# Editing a nanobody against a divalent cation tolerance protein

The target is a divalent cation tolerance protein from Alphaproteobacteria, or possibly one domain of it. Its binding site spans two helical stretches and a loop near the end of the chain.

Target sequence: MTHAFADGELVTVYVTAESEDVATHIATSLVRDGLIACANVNTGTRSVYKWDGLLQLDNEVTVFMKTSRAKMPAVIERIEKMHSYETPCITVSPIIGGSQPYLEWVAKSVEGDPVPLDDGSDPMSELD

Starting nanobody: EVQLVESGGGLVQAGGSLRLSCVASGIDVSDYELAWYRQPPGNERDWVATIIGSLTLYADSVKGRFTVSRDNAKNTLYLQMNSLEPEDTATYYCWDTTNDIWGQGTLVTVSS

This is the structural model for those sequences.
């Protein structure tokens, strides 16, 4: 058994948001700036919790992000700034294993400088 | 040096329209994610709209009423605000998320 990464050297960041557009606003900023490798935005989440003594039922969006432990403080700070005034749900879980090529891709994706913004309508001229 | 300067705020009656401008210097608006935020009186700053590449995103409270756009030749970000409501009263800011630079803000007051 070989690991390229110590437990928790890479992490999953879990965030909830009120809408897909809020989640996408946050995710695109973090990916563009090399703070996370990727985000999975999932709609259709029913959230159940108590607030001020009353049971709450909300529809939310969940976001799973992958990044390094080294980037974790910067990621949390950016999300808190981009989520305006509420205490956003942000939790971080250690990655203790996974597909080695995928974990290597995650680590590489957050080591570099931010990728310059190209017009999102222009295809990359990249072929495999 | 990066600077963002908002303008176009003012007093408007409910149902009215305004167009806000954010003139950038030191960056090209085509190369950066720029966002509109607003701070209602006595409240925290709320996200309004973002443009990144060809993607535009909106807070639920403004969808269908507000449109974010840019003019690369003038290095300017716009926020077209239609069907304004008193709850839209706030100081509106533009933000360069990458460089963490805010404008000074422009006040919009919507009277009933």
């Amino acid at each position: 058994m070989t690991h390229a990464f110590a437990d928790g050297e890479l992490v999953t960041v879990y965030v909830t948001a009120e809408s897909e557009d809020v989640a996408t606003h946050i995710a695109t900023s973090l990916v563009r700036d090399g703070l996370i490798a990727c985000a999975n935005v999932n709609t259709g989440t029913r959230s159940v919790y108590k607030w001020d003594g009353l049971l709450q039922l909300d529809n939310e969006v969940t976001v799973f992000m992958k990044t390094s432990r080294a980037k974790m403080p910067a990621v949390i700070e950016r999300i808190e700034k981009m989520h305006s005034y509420e205490t956003p749900c942000i939790t971080v879980s250690p990655i203790i294993g996974g597909s080695q090529p995928y974990l290597e891709w995650v680590a590489k994706s957050v080591e570099g400088d931010p990728v310059p913004l190209d017009d999102g309508s222009d295809p990359m001229s990249e072929l495999d | 040096e990066v600077q963002l300067v908002e303008s176009g705020g003012g007093l408007v009656q409910a149902g009215g329209s305004l167009r806000l401008s954010c003139v950038a210097s030191g960056i090209d608006v085509s190369d950066y994610e720029l966002a509109w935020y607003r701070q209602p009186p006595g409240n925290e700053r709320d996200w309004v709209a973002t443009i990144i590449g060809s993607l535009t995103l909106y807070a639920d409270s403004v969808k269908g009423r507000f449109t974010v756009s840019r003019d690369n030749a003038k290095n300017t970000l716009y926020l077209q605000m239609n069907s304004l409501e008193p709850e839209d009263t706030a100081t509106y800011y533009c933000w360069d998320t990458t460089n963490d630079i805010w404008g000074q803000g422009t006040l919009v007051t919507v009277s009933s």

Numbering runs sequentially along each chain, not by an antibody scheme. All structures and the effects of all edits are computed rather than measured. Each round edits the working design, the best binder predicted so far.

## Round 1: L57M

The binder's L57, in CDR2, rests against target D21, T24 and H25. True or false: the L57M variant is predicted to outperform the working design.

Result: False, it is predicted to underperform. No reliable pose emerges. Methionine is also hydrophobic, but its longer, unbranched chain may fit this helix surface less snugly.

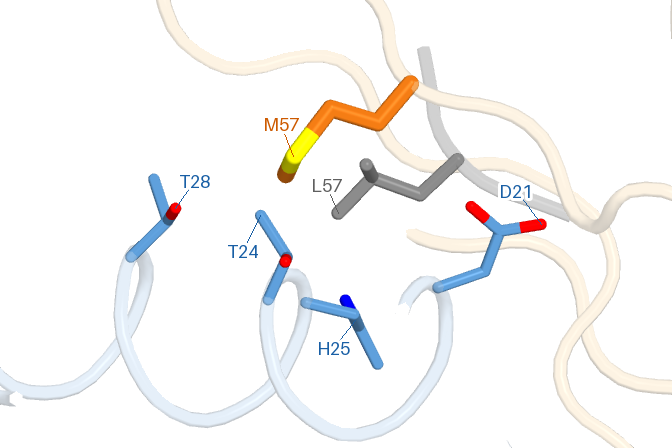
Close-up of L57M near target D21, T24, H25 and T28, with the old side chain gray, the new one orange and target residues blue. The close-ups each come from a single predicted structure, whose polar contacts are dashed; the description keeps to bonds found in a majority of the models.

## Round 2: L57H

Histidine now replaces the same leucine beside target D21, T24 and H25. Is the variant predicted to bind more strongly or more weakly?

Result: Much more weakly. The binder again finds no convincing placement. A flat, polar ring probably substitutes poorly for leucine's compact hydrocarbon.

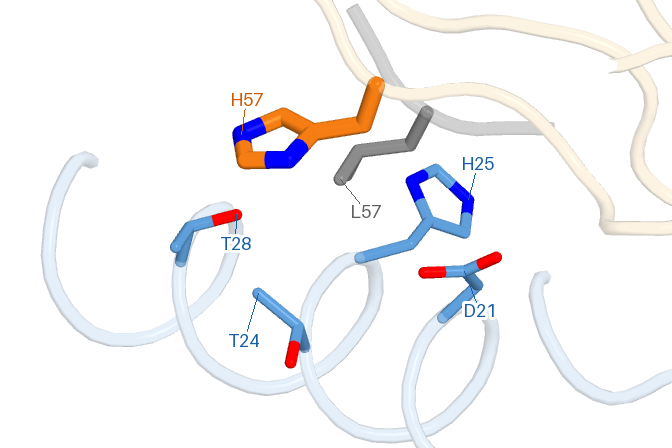
Close-up of L57H near target D21, T24, H25 and T28.

## Round 3: T98S

In CDR3, the binder's T98 hydrogen-bonds to target R32 and D33 and presses against D33. Does T98S improve predicted affinity?

Result: Yes, and it joins the working design. Serine keeps only the hydrogen bond to D33, so the contacts alone do not explain the gain. Losing the methyl group may ease crowding.

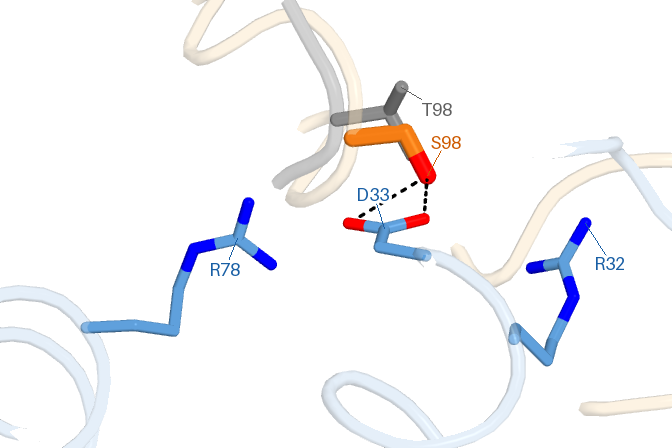
Close-up of T98S near target R32, D33 and R78.

## Round 4: D100G

The binder's D100, also in CDR3, forms a salt bridge with target K81. What affinity change is expected from D100G?

Result: A large decrease. Glycine makes no lasting contact, and the binder adopts a different pose. The charge pair likely helps anchor this loop.

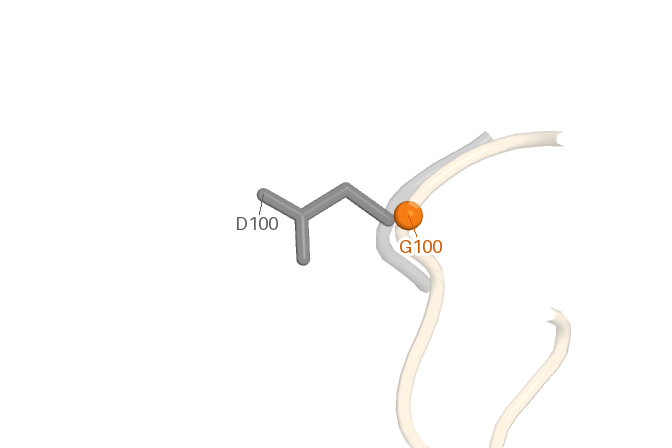
Close-up of D100G, with no target residue near enough to be drawn.

## Round 5: S98E

The binder's S98 hydrogen-bonds to target D33. True or false: S98E is predicted to beat the working design.

Result: False, it falls far behind. Glutamate holds no steady contact and the pose shifts. Binder Y37 loses its hydrogen bond to the backbone of target M82, and binder D60 comes near the like-charged target E18. A longer, acidic side chain probably sits badly beside D33.

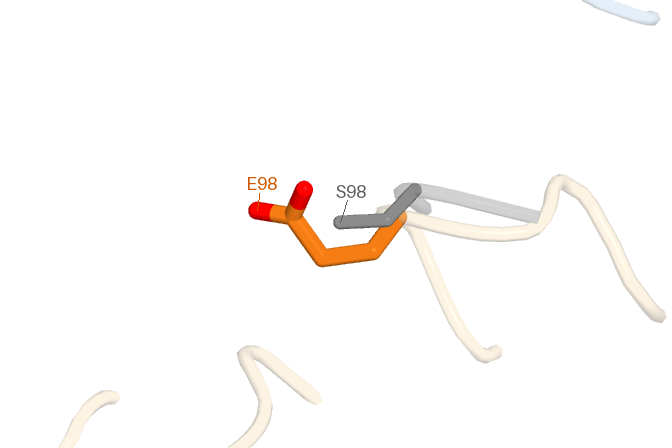
Close-up of S98E, with no target residue near enough to be drawn.

## Round 6: D31G+I52R+L57I

The binder's D31, in CDR1, makes backbone hydrogen bonds with target R32 and L117 and lies against L117 and D118. Binder I52 contacts target R32 and L117, while binder L57 covers target D21, T24 and H25. Is the variant a stronger or weaker predicted binder?

Result: Much weaker, with no dependable pose. Arginine might repel target R32, and isoleucine branches differently from leucine, but no single edit can be blamed.

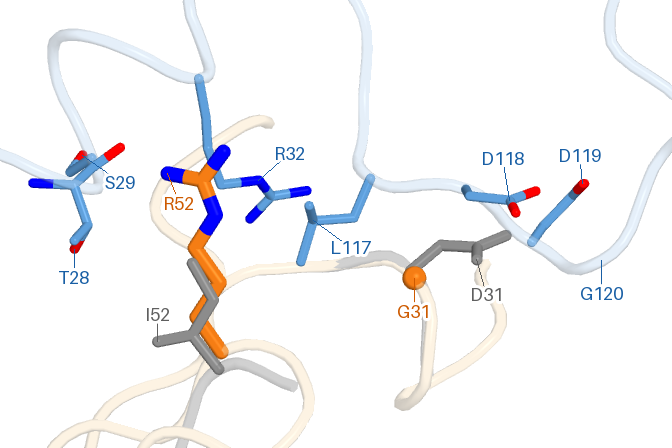
Close-up of I52R and D31G near target T28, S29, R32, L117, D118 and D119.

## Round 7: S98L

Leucine replaces the binder serine that hydrogen-bonds to target D33. Does this give better predicted affinity?

Result: No, far poorer. The complex has no trustworthy arrangement. Leucine adds bulk and lacks a hydroxyl, which suggests that this spot favors a small hydrogen-bond donor.

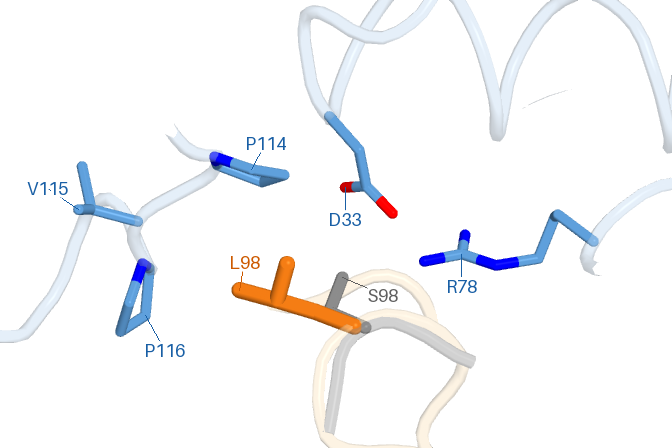
Close-up of S98L near target D33, R78, P114, V115 and P116.

## Round 8: S30G+I52V+T97I

The binder's S30 grazes target D118, and its I52 lies against target R32 and L117. Its T97 hydrogen-bonds to target S29 and, through a backbone interaction, to R78. What affinity change is expected?

Result: An increase, so all three edits are kept. G30 has no steady partner, V52 meets target T28, and I97 nestles against target R78 and M82. Hydrophobic contact with methionine and arginine's carbon chain is a plausible benefit, though the edits share the credit.

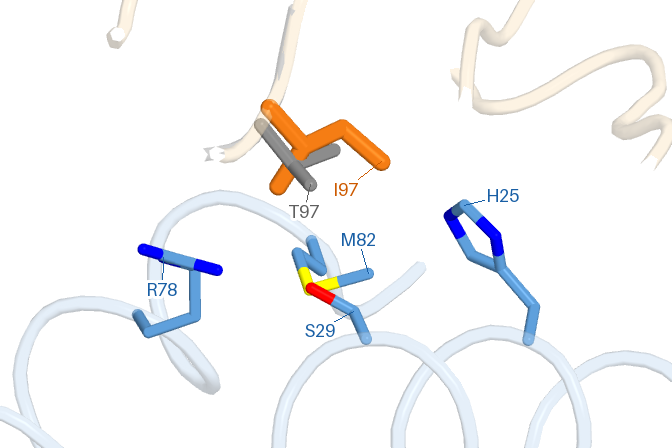
Close-up of T97I near target H25, S29, R78 and M82.

## Round 9: D28T+V29I+I97F

The binder's D28 and V29 have no regular target contacts, while its I97 leans on target R78 and M82. True or false: this variant is predicted to outperform the working design.

Result: False, it does far worse. T28 and I29 of the binder remain unengaged, and F97 contacts target H25, S29 and M82 in a shifted pose. Binder W47 gains a hydrogen bond to target H25, but binder E33 loses target S29 and binder Y37 loses its bond to M82. The ring may be too bulky, though it is not tested alone.

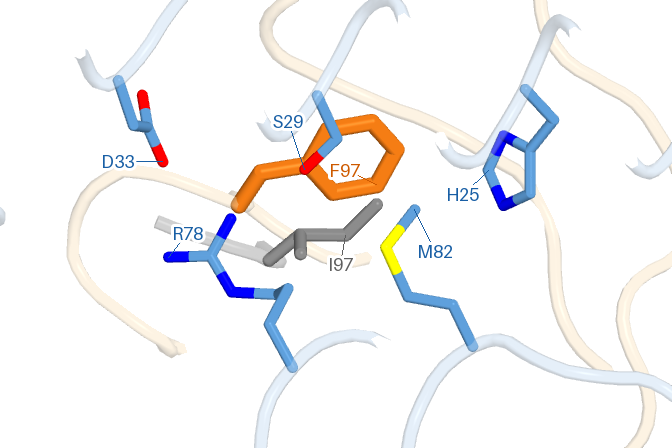
Close-up of I97F near target H25, S29, D33, R78 and M82.

## Round 10: E33Q

The binder's E33, in CDR1, sits against target S29 and hydrogen-bonds to its backbone. Is E33Q predicted to bind more strongly or more weakly?

Result: More strongly, and it enters the working design. Q33 hydrogen-bonds to target T28 and the backbone of H25 and S29, while fitting against T28 and S29. Unlike a charged glutamate, an amide can both donate and accept hydrogen bonds, and it costs less to bury, which likely suits this helix.

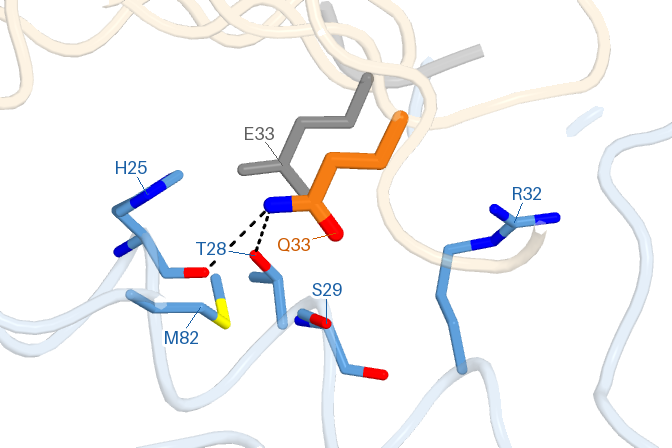
Close-up of E33Q near target H25, T28, S29, R32 and M82.

## Round 11: G30P+D31E+S98D

The binder's G30 brushes target L117 and D118. Its D31 makes a backbone hydrogen bond with target R32 and lies near the like-charged D119, and its S98 bonds to target D33. Do these edits improve predicted affinity?

Result: No, it drops sharply. P30 has no stable contact, while E31 keeps the R32 bond and touches L117. D98 forms a salt bridge with R32 but sits near the negative D33. The pose shifts, and despite some new contacts, binder Q33 loses its bond to target S29 and binder L57 leaves target D21. Repulsion at position 98 may contribute.

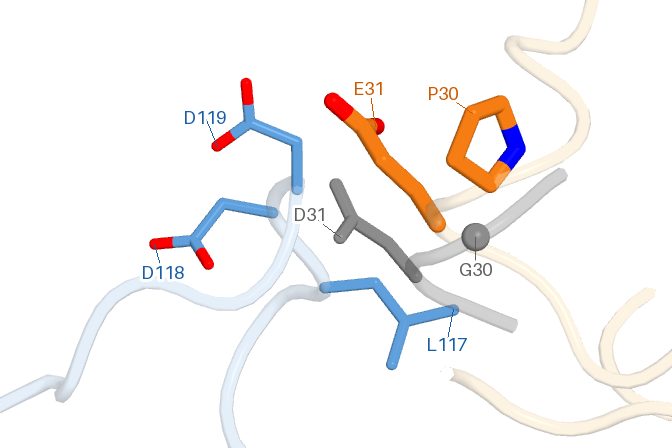
Close-up of D31E and G30P near target L117, D118 and D119.

## Round 12: G30S

This edit restores the binder's original serine where glycine skims target L117 and D118. What affinity change is expected?

Result: None to speak of, so G30 stays. Serine finds no consistent partner. This suggests that the gain in round 8 comes from I52V, T97I or both.

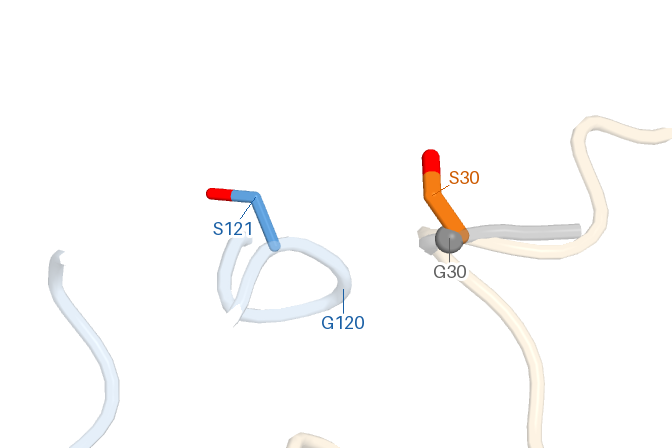
Close-up of G30S near target G120 and S121.

## Round 13: D100W

Tryptophan replaces the binder aspartate that pairs with target K81. True or false: the variant is predicted to beat the working design.

Result: False, it trails by a wide margin. W100 lies against target R78 and K81, but the pose shifts and binder W95 loses contact with K81. With both glycine and tryptophan faring poorly, the missing negative charge is the likely common cause.

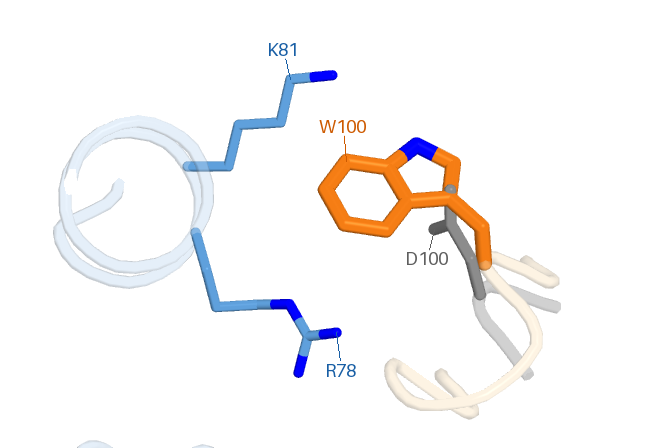
Close-up of D100W near target R78 and K81.

## Round 14: D28E+G30Q+Y32L

In CDR1, the binder's D28 has no steady partner, its G30 grazes target L117 and D118, and its Y32 lightly touches target R32 and L117. Is the variant a stronger or weaker predicted binder?

Result: Neither, it is about on par, and the edits are set aside. E28 and Q30 hold no contacts, L32 just reaches target R32, and binder Y37 gains packing against target M82. These peripheral positions appear to contribute little.

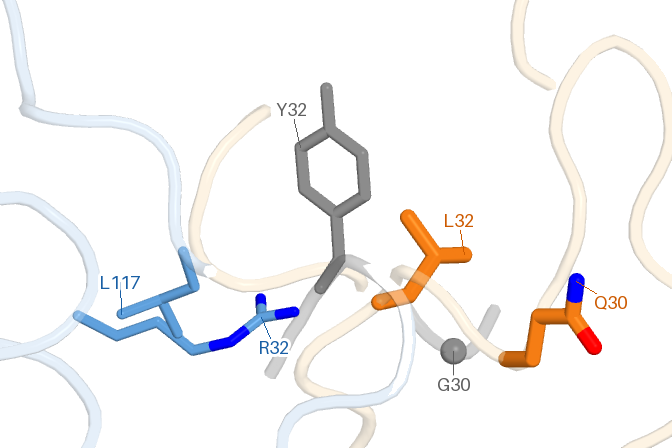
Close-up of G30Q and Y32L near target R32 and L117.

## Round 15: G30N+Q33E+G53H

The binder's G30 and G53 both skim target L117, and G30 also reaches D118. Its Q33 hydrogen-bonds to target H25, T28 and S29. Does the combination give better predicted affinity?

Result: No, poorer. The pose shifts, N30 brushes target R32, and H53 has no lasting contact. Binder E33 merely rests on target S29, without glutamine's hydrogen bonds. That loss agrees with round 10, although the other edits may also matter.

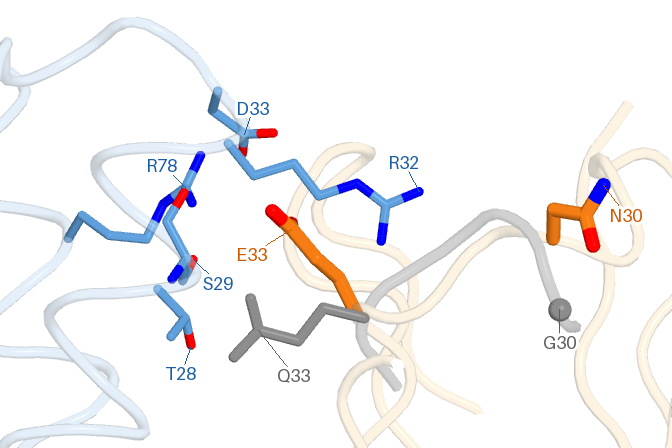
Close-up of Q33E and G30N near target T28, S29, R32, D33 and R78.

## Round 16: Y58R

The binder's Y58, in CDR2, makes a backbone hydrogen bond with target D21. What affinity change is expected from Y58R?

Result: Essentially none, and Y58 stays. Arginine keeps the same bond and adds no salt bridge. A main-chain contact is probably indifferent to this side-chain swap.

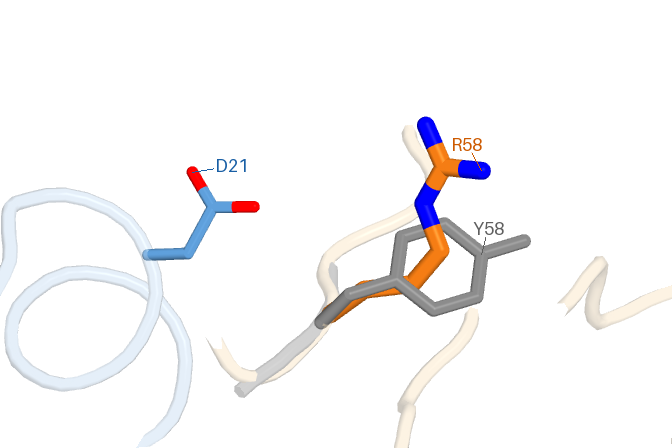
Close-up of Y58R near target D21.

## Round 17: I97D

The binder's I97 lies against target R78 and M82. True or false: I97D is predicted to outperform the working design.

Result: False, it underperforms. D97 forms a salt bridge with R78 and both touches and hydrogen-bonds to target S29, but it comes close to the negative target D33. It also leaves M82, as does the hydrogen bond from binder Y37. The new charge pair apparently cannot offset the repulsion and lost packing.

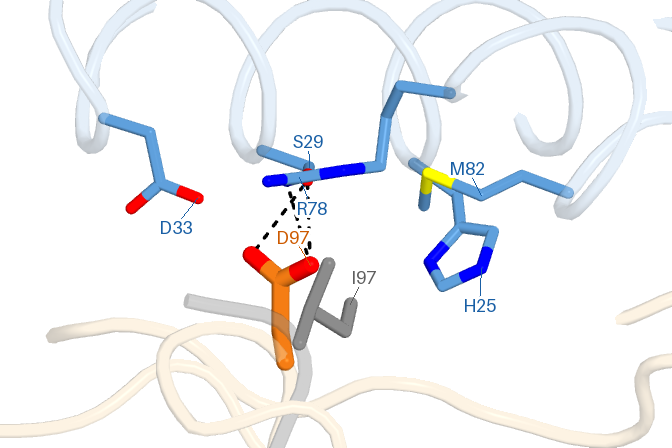
Close-up of I97D near target H25, S29, D33, R78 and M82.

## Round 18: Y58W+W95I+S98I

The binder's Y58 has a backbone bond with target D21, its W95 covers target K81 and M82, and its S98 bonds to target D33. Is the variant predicted to bind more strongly or more weakly?

Result: Much more weakly, and no credible pose appears. S98I resembles the costly S98L, and W95I removes a broad aromatic surface. Either could be responsible, and Y58W cannot be ruled out.

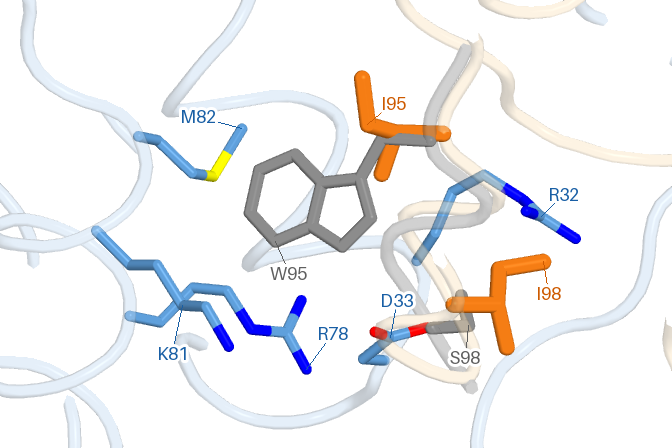
Close-up of S98I and W95I near target R32, D33, R78, K81 and M82.

## Round 19: L57F

Phenylalanine replaces the binder leucine that contacts target D21, T24 and H25. Does L57F improve predicted affinity?

Result: No, it lowers it. F57 keeps D21 and T24 but trades H25 for target T28, while binder Y32 picks up target P116. Together with the methionine and histidine variants, this suggests that leucine's shape matters as well as its hydrophobicity.

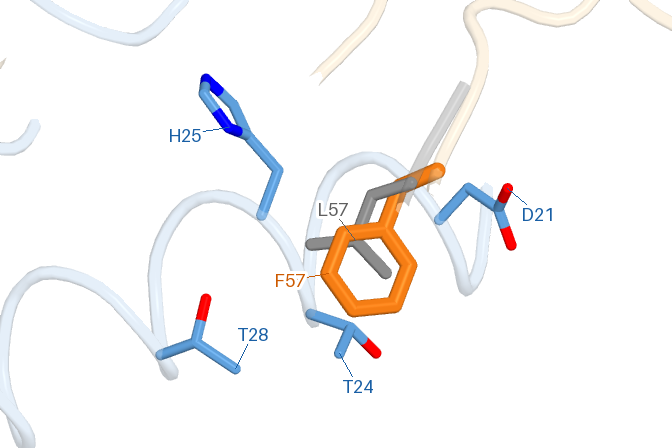
Close-up of L57F near target D21, T24, H25 and T28.

## What this target wants from a binder

The best design overall carries S30G+E33Q+I52V+T97I+T98S. It is predicted to bind far better than the starting nanobody, with a confidently modelled interface.

Final sequence: EVQLVESGGGLVQAGGSLRLSCVASGIDVGDYQLAWYRQPPGNERDWVATIVGSLTLYADSVKGRFTVSRDNAKNTLYLQMNSLEPEDTATYYCWDISNDIWGQGTLVTVSS

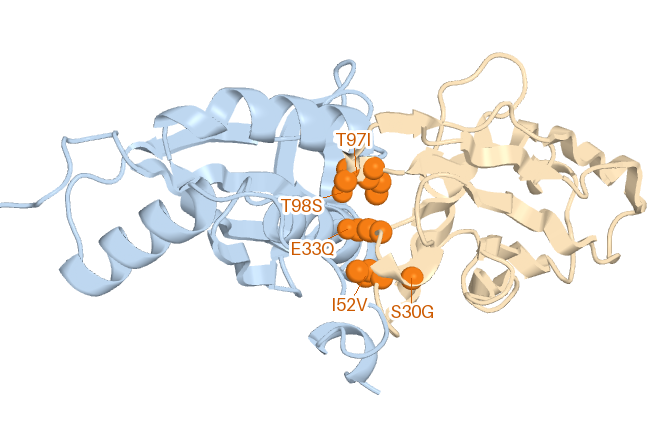
The whole final complex, with the target pale blue, the binder pale orange and side chains that differ from the start shown as orange spheres.

Along the target helix from D21 to D33, the predictions favor leucine at binder position 57, a neutral glutamine at 33 and a small serine at 98. Binder Y37, W47 and T50 surround target H25, and binder K63 pairs with target D21, though none of these is edited. Binder V52 ends up against target M124, but its contribution is never isolated.

On the helix bearing target R78, K81 and M82, the predictions favor aspartate at binder position 100 to pair with the lysine, and isoleucine at 97 to pack against the arginine and methionine. Binder W95 adds an aromatic face alongside them.

Binder positions 28, 30, 32 and 58 tolerate some substitutions with no predicted gain. The predictions favor avoiding bulk at 98, acidic side chains at 33, 97 and 98, reshaping of L57, and loss of the charge at 100.